# Fitting a minibinder to a β-sheet face of peroxynitrite isomerase

The chemical problem at this site is a β-sheet surface that mixes nonpolar side chains with acidic and basic ones. A binder has to cover the greasy parts while accommodating charges of both signs. The target is peroxynitrite isomerase from Actinomycetota, possibly a single domain of it, and the binder is an 80-residue miniprotein. All structures and binding effects here are inferred by computation, not observed.

Target sequence: MLPLVGVWCGRGKGGYPATPDDEVQYGAGEYDFAQEVRFSHDGRPFLGYESRSWLLDPDGAALRPLLREVGWWRPVLVDGAATDDLEALLTYPNGVQELYLGTATGTTRFELATDAVVRTSTADPVSAGHRMYGIVDGALLYAYDLAAAGQPLQSHVSARLERVEG

Starting binder: RLEPLGEIDADEVREYYREAKGKRSMLHSEDVLDNILDDEDDEWFYYFVWEDGNWVAYLFERNDDGRWDVYRYDLDDDDR

Here is the predicted structure of the unmutated complex.
């Protein structure tokens, strides 16, 4: 996971088809967003993870912030040695917490799917997520499928991020 | 490494998409793809597709002629 360490900035496209929800991150229709993703490492066997996103207008100007993500990506250790298995713990301000289980292939591909989604009584109605991350020619690309609001798992967000620190 | 596959038009991009849609994949909805192809300000997109036991990224970059440069990247290759 160490190739992930750094700050990654870029743009993406979001949307979620056929939902009655008016919230932009879960609403019908397509939108552009800017994003900053940070993976941090302090010498312990896990990465700090956070993302910040901003809705963009058609001219590329930031309109408003979108949901932050905060948490950790953790390699699964066997006898103190990292395996290809990994876990991610993510927390959102909309009352959702996600536990992802996944695998790393080499140093540049990471696939994650939710094992559990925990929600407060007032949280957005998220039920599952699936993510693919790839480092492609020095850029971080990802695709995020979401199951929410009674809809099946389907395309939600993707972004192409360039390393700016780290 | 990115493998260049050549320069194509929008109809050929749709053919790449339809072929990927018939496989295990993570790709934009067809409506999103239509909007990307119709909006000259959209300069690039990509998707992931499972091919022959590997995840592969296909990347599309709009060029100065309004056509698309296509690249393939096997996600199992180490970055060099």
């Amino acid at each position: 996971m160490l190739p992930l360490v750094g700050v990654w900035c870029g743009r993406g496209k979001g949307g979620y088809p056929a939902t009655p929800d008016d919230e932009v991150q879960y609403g019908a229709g397509e939108y552009d967003f800017a994003q900053e993703v940070r993976f941090s490492h302090d010498g312990r066997p896990f990465l700090g993870y956070e993302s910040r996103s901003w809705l963009l207008d058609p001219d590329g100007a930031a309109l408003r912030p979108l949901l932050r993500e905060v948490g950790w990506w953790r390699p699964v250790l066997v006898d103190g040695a990292a395996t290809d298995d990994l876990e991610a713990l993510l927390t959102y301000p909309n009352g959702v917490q996600e536990l992802y289980l996944g695998t790393a292939t080499g140093t540049t591909r990471f696939e994650l799917a939710t094992d559990a989604v925990v929600r407060t009584s007032t949280a957005d109605p998220v039920s599952a997520g699936h993510r693919m991350y790839g480092i492609v020619d020095g850029a971080l690309l990802y695709a995020y499928d979401l199951a929410a609001a009674g809809q099946p798992l389907q395309s939600h967000v993707s972004a192409r991020l360039e390393r700016v620190e780290g | 490494r990115l493998e260049p596959l050549g320069e194509i038009d929008a109809d050929e991009v749709r053919e790449y998409y339809r072929e990927a849609k018939g496989k295990r994949s993570m790709l934009h909805s067809e409506d999103v793809l239509d909007n990307i192809l119709d909006d000259e300000d959209d300069e690039w997109f990509y998707y992931f597709v499972w091919e022959d036991g590997n995840w592969v990224a296909y990347l599309f970059e709009r060029n100065d002629d309004g056509r698309w440069d296509v690249y393939r990247y096997d996600l199992d290759d180490d970055d060099r």

Each step modifies the current lead, meaning the best design so far. Target residues are labelled as such, and all others belong to the binder.

## Strand 4 and the charged contacts

Step 1 is Y73E, and the binder is predicted to bind worse. Both tyrosine and glutamate at this strand 4 position rest against target V136, so the contact itself survives. A plausible cost is placing a carboxylate beside a nonpolar side chain and near target D137. The starting design remains the lead.

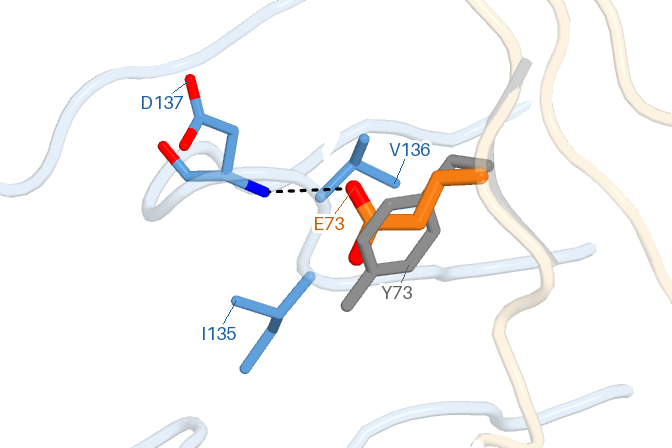
Y73E beside target I135, V136 and D137, with the old side chain gray, the new one orange and target residues blue. These views use one predicted model apiece and draw its polar contacts as dashes; the text follows the consensus of the predictions, so the two can differ.

Step 2, I36D/D42Q/W44D/E61Y, would probably compromise binding and is dropped. In the lead, I36 leans on target K13 while D42 forms a salt bridge to it, and W44 and E61 do the same for target R160. The variant cannot be placed reliably, so its contacts are unknown. Giving up these pairings of nonpolar cover and opposite charge is a likely cause.

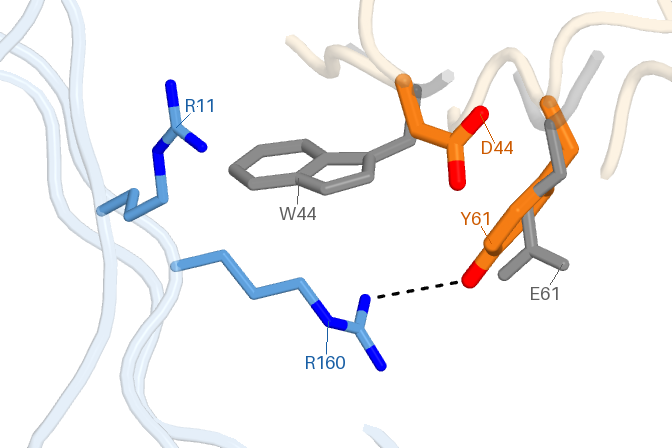
E61Y and W44D with target R11 and R160.

## The loops and the nonpolar patch

Upon M26L/H28N/L75F/D77G in step 3, the complex is predicted to form about as readily. L26 keeps methionine's contacts with target H130, M132 and A143 but misses target R131 and D145, while N28 adds a hydrogen bond to target S158. F75 trades a backbone hydrogen bond to target T108 for packing on target G134 and V136, and G77 makes no lasting contact. Gains and losses may cancel, and the lead stays.

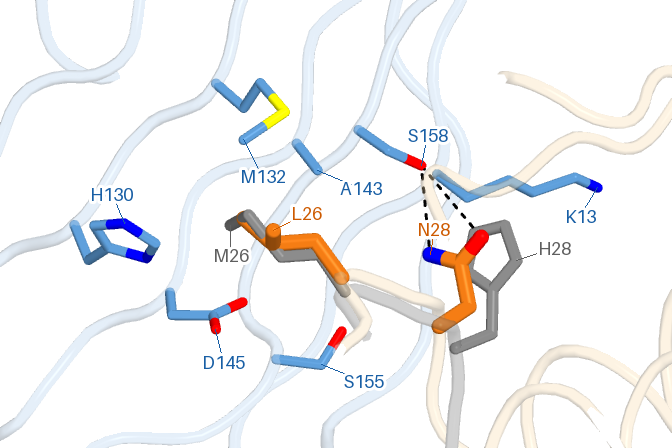
M26L and H28N with target K13, H130, M132, A143 and S158.

When R24E/F48W/L75K/D79P is applied in step 4, binding should weaken sharply. No dependable bound structure emerges, and the set is discarded. R24E reverses a charge paired with target E111, and tryptophan may be too bulky where F48, on strand 2, meets target M132, L141, Y142 and A143. L75K puts a positive charge where leucine lies against target R109, whereas D79 only grazes the target. The blame cannot be apportioned.

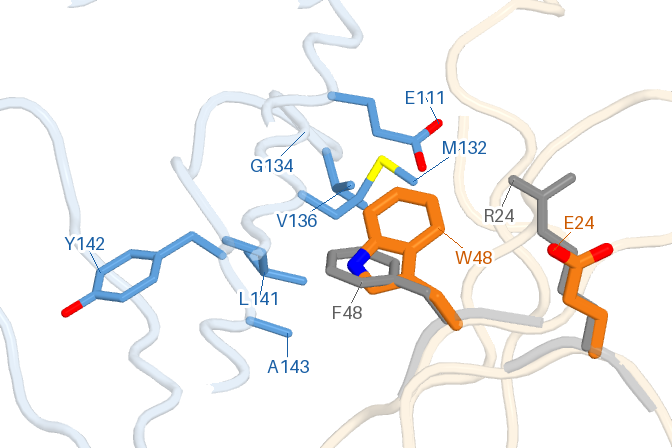
F48W and R24E, overlaid on the earlier design's pose, with target E111, M132, L141, Y142 and A143.

Step 5 is M26S/V32R, and predicted binding deteriorates severely, so the lead is unchanged. The bound arrangement is again uncertain. Serine is probably too small and polar to replace M26 across target H130, R131, M132, A143 and D145. On helix 2, V32 sits against target E30, and although arginine could pair with that acid, it might also crowd the site or repel target K13.

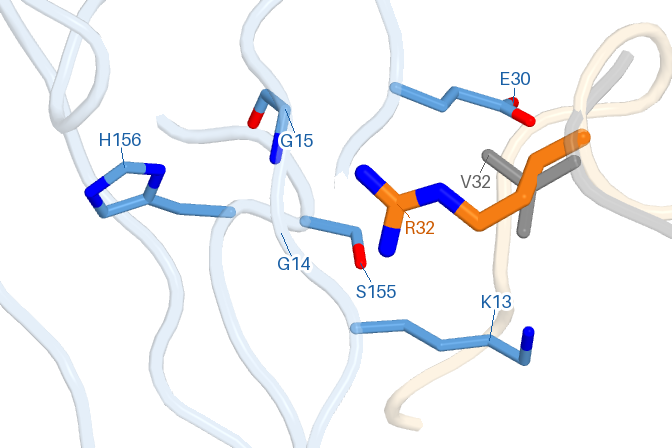
V32R near target K13, G14, E30 and S155.

The computed effect of L2K/D31A in step 6 is roughly neutral. K2 replaces leucine's packing on target D137 with a salt bridge, and A31, like the aspartate, only brushes target E30. H28 also gains a hydrogen bond to target S158. Exposed polar contacts compete with water, which may be why they add little. Neither substitution is kept.

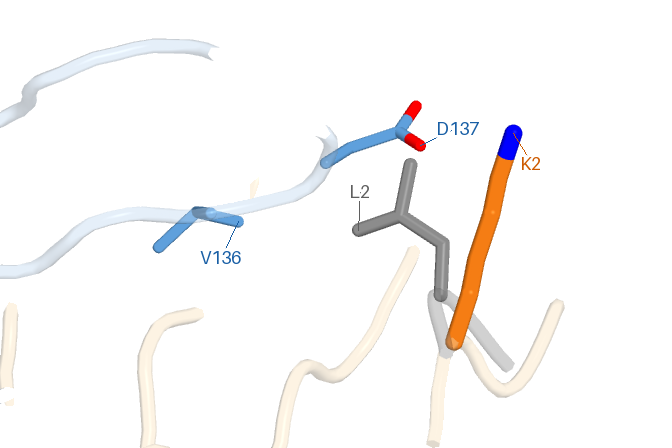
L2K beside target V136 and D137.

With M26F in step 7, the binder is expected to bind better. This loop residue touches the same target residues as before: H130, R131, M132, A143 and D145. The partners therefore don't explain the gain, but a broad, rigid ring may cover them more fully than a flexible methionine. This becomes the current lead.

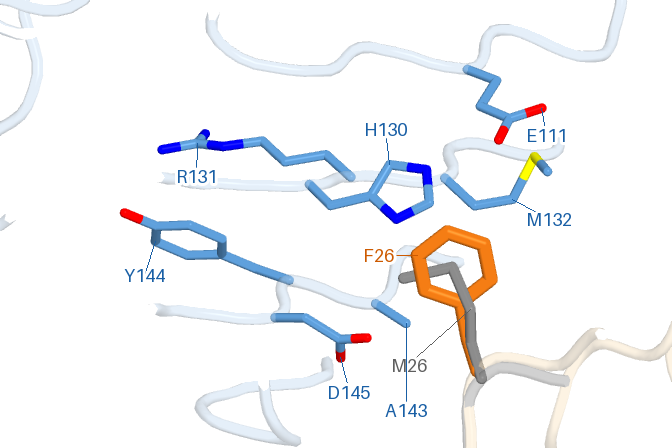
M26F against target H130, R131, M132, A143 and D145.

Step 8, Y46F, would probably improve binding further and is carried forward. On strand 2, tyrosine packs against target L141, Y142 and A159 and hydrogen-bonds to the backbone of target Y142 and A159. Phenylalanine gives up those bonds, keeps the packing and adds target S158, while W55 loses a hydrogen bond to target E111. The hydroxyl's bonds may not repay the cost of stripping away its water.

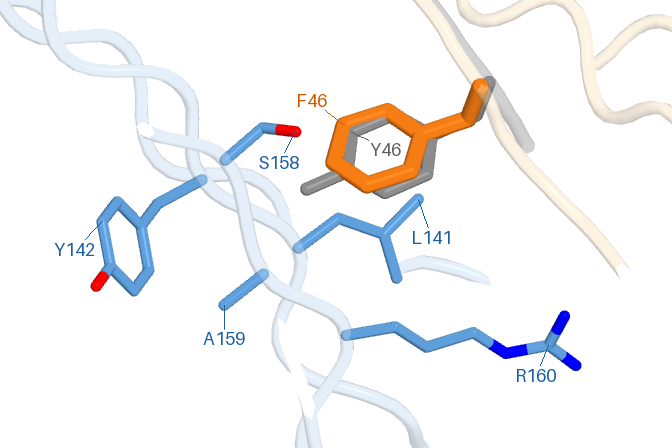
Y46F with target L141, Y142, S158 and A159.

## Helix 2 and the binder's sheet

Upon D31S/Y73Q in step 9, the modelled complex forms more readily, and both substitutions join the lead. S31 turns a like-charge encounter with target E30 into a hydrogen bond. Q73 still touches target V136 and adds a hydrogen bond to the backbone of target I135, without the charge glutamate brings in step 1. Elsewhere, L59 shifts from target V136 and L141 to target R160, and R24 loses its salt bridge. Either substitution could be responsible for the gain.

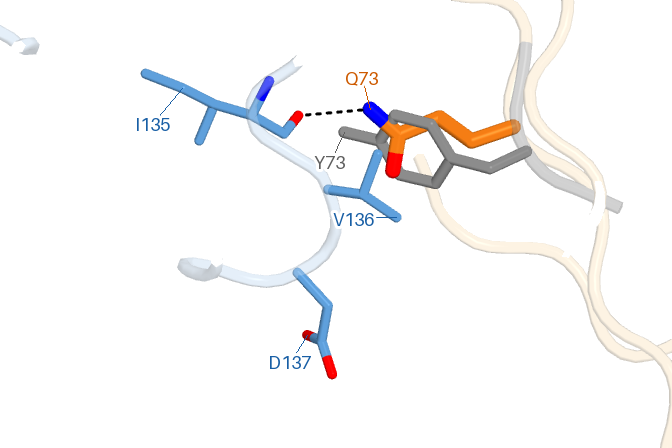
Y73Q beside target I135, V136 and D137.

When A57V/D74N is applied in step 10, binding should strengthen, and the pair is kept. On strand 3, alanine hardly reaches target V136, whereas valine packs against it. L2 now meets that target residue too, while Q73 loses its contacts there. Position 74 has no stable partner in either form, so better nonpolar cover is the likelier explanation, though A57V is not tested alone.

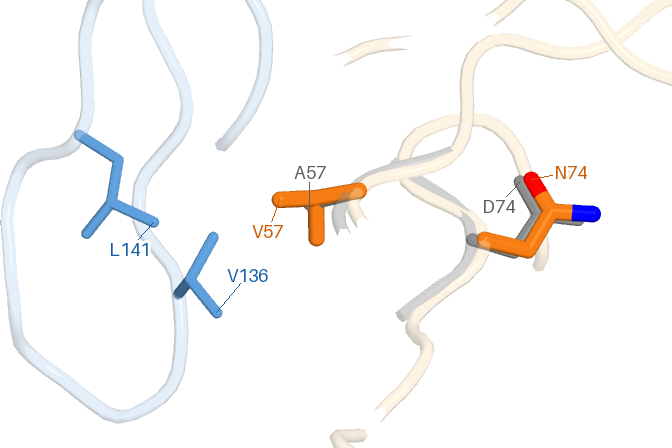
A57V and D74N with target V136 and L141.

Step 11 is V32I, and predicted binding holds about steady. Isoleucine stays against target E30 but loses valine's backbone hydrogen bond to it, and the extra carbon finds no new partner. The lead keeps valine.

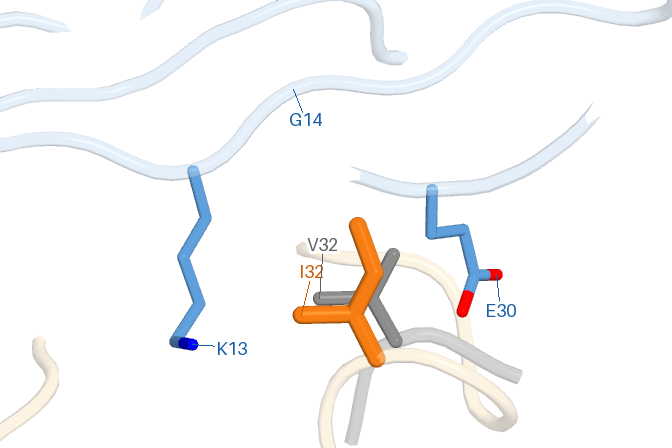
V32I near target K13, G14 and E30.

The computed effect of L2K/F26A/F46Y/L75I in step 12 is strongly negative, so the set is dropped. A26 retains only target M132 from the ring's broad footprint, Y46 regains its backbone hydrogen bonds, K2 loses hold of the target and I75 adds target T105. The binder shifts, breaking the salt bridge from E61 to target R160. Steps 7 and 8 make positions 26 and 46 the main suspects, without separating their shares.

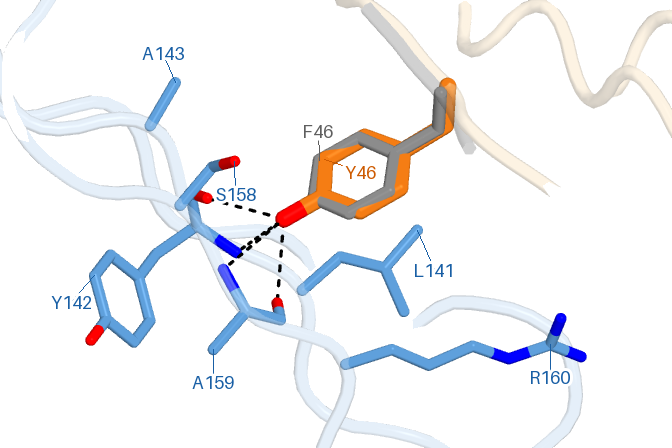
F46Y with target L141, Y142, A159 and R160.

With W50R in step 13, the binder is expected to bind about equally well. Neither side chain at this strand 2 position engages the target consistently, which probably explains the tolerance. H28 picks up contacts with target K13 and V157 to no clear benefit, and the lead keeps tryptophan.

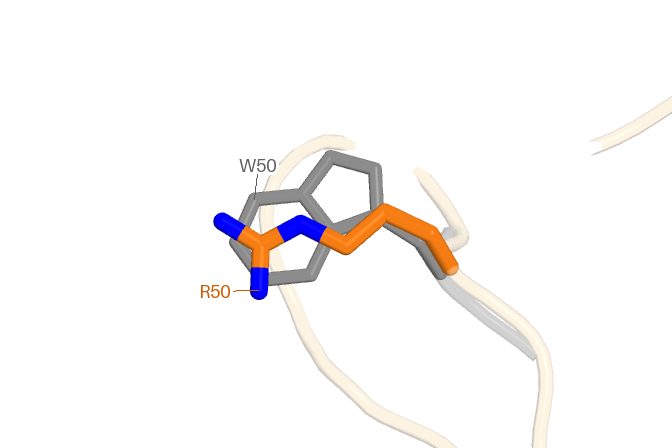
W50R, with no target residue close enough to draw.

## Helix 2 and its neighbouring loops

Step 14, H28P/V32I/E40P/R80Q, would probably improve binding and gives a new lead. P28 gives up histidine's hydrogen bond to target S158, but neighbouring L27 gains a backbone hydrogen bond to target S155. I32 now reaches target K13 as well as E30, and W55 settles against target E111. Positions 40 and 80 make no steady contact. Since V32I alone is neutral, the other substitutions seem to matter, perhaps through prolines shaping the loops.

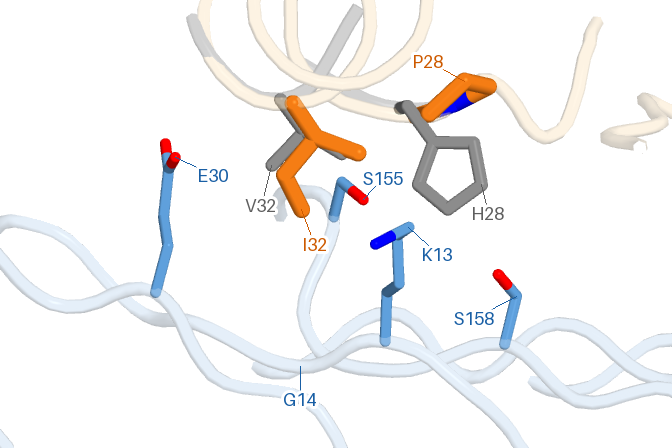
V32I and H28P with target K13, E30, S155 and S158.

Upon F26M/P28H in step 15, the complex is predicted to form about as readily. M26 keeps the ring's partners, while H28 bonds to target S158 again and packs on target K13 and V157. L27 loses its backbone bond. Given step 7, histidine's contacts may offset a cost from methionine, or the ring's advantage may depend on context. The lead retains F26 and P28.

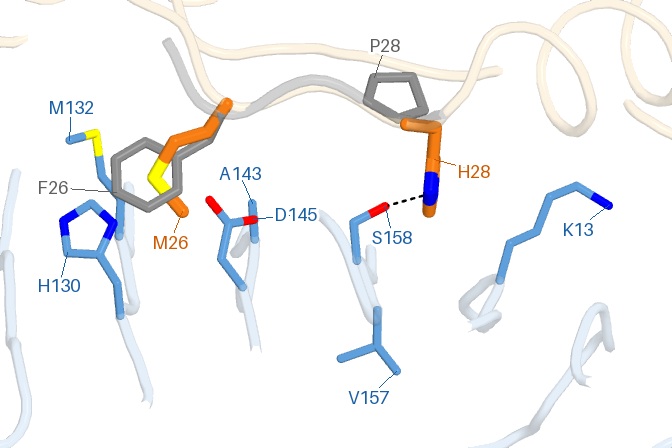
F26M and P28H with target K13, H130, M132, V157 and S158.

When S31D/R67D is applied in step 16, binding should remain much the same. D31 restores the like-charge approach to target E30, and both its own position and N35 lose their hydrogen bonds to that residue. Position 67 has no steady target contact either way. The contacts don't explain this tolerance, which cautions against crediting serine alone for step 9. The pair is not adopted.

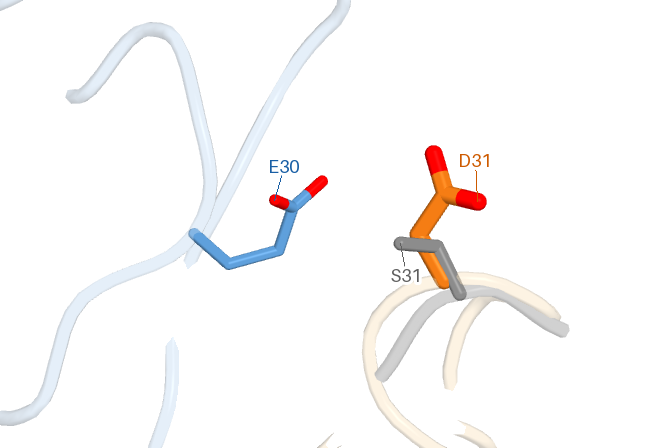
S31D beside target E30.

## The whole interface

The best design comes from step 14 and is predicted to bind far better than the start. It carries M26F/H28P/D31S/V32I/E40P/Y46F/A57V/Y73Q/D74N/R80Q.

Final binder: RLEPLGEIDADEVREYYREAKGKRSFLPSESILDNILDDPDDEWFFYFVWEDGNWVVYLFERNDDGRWDVYRQNLDDDDQ

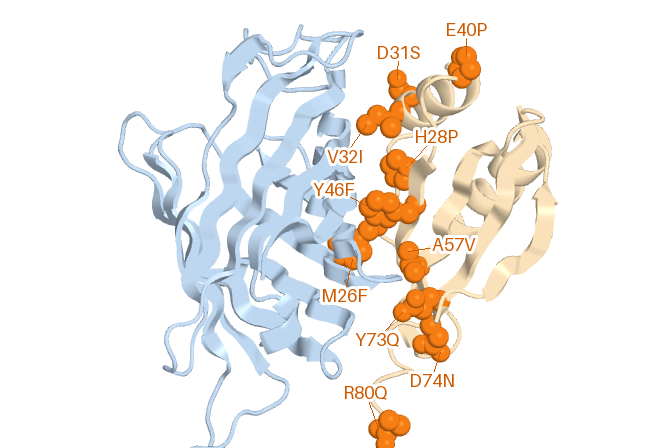
The final complex, with the target pale blue, the binder pale orange and side chains that differ from the start as orange spheres.

The predictions favor an aromatic, nonpolar core. Phenylalanine at 26, over target H130, M132 and A143, and at 46, over target L141, Y142 and A159, has the clearest support, although methionine at 26 can serve. F48 and W55 extend that cover around target M132, valine at 57 reaches target V136, and I32 and I36 lie against target K13.

Around this core, the favored design matches charges: D42 with target K13, E61 with target R160, R24 with target E111 and D76 with target R109. Neutral polar residues at 31 and 35 face target E30, though position 31 is forgiving.

The predictions argue against glutamate at 73 and tyrosine's hydroxyl at 46. On the weaker evidence of combined substitutions, they also disfavor small residues at 26, enlarging F48 while reversing the charge at 24, and stripping away the partners of target K13 and R160.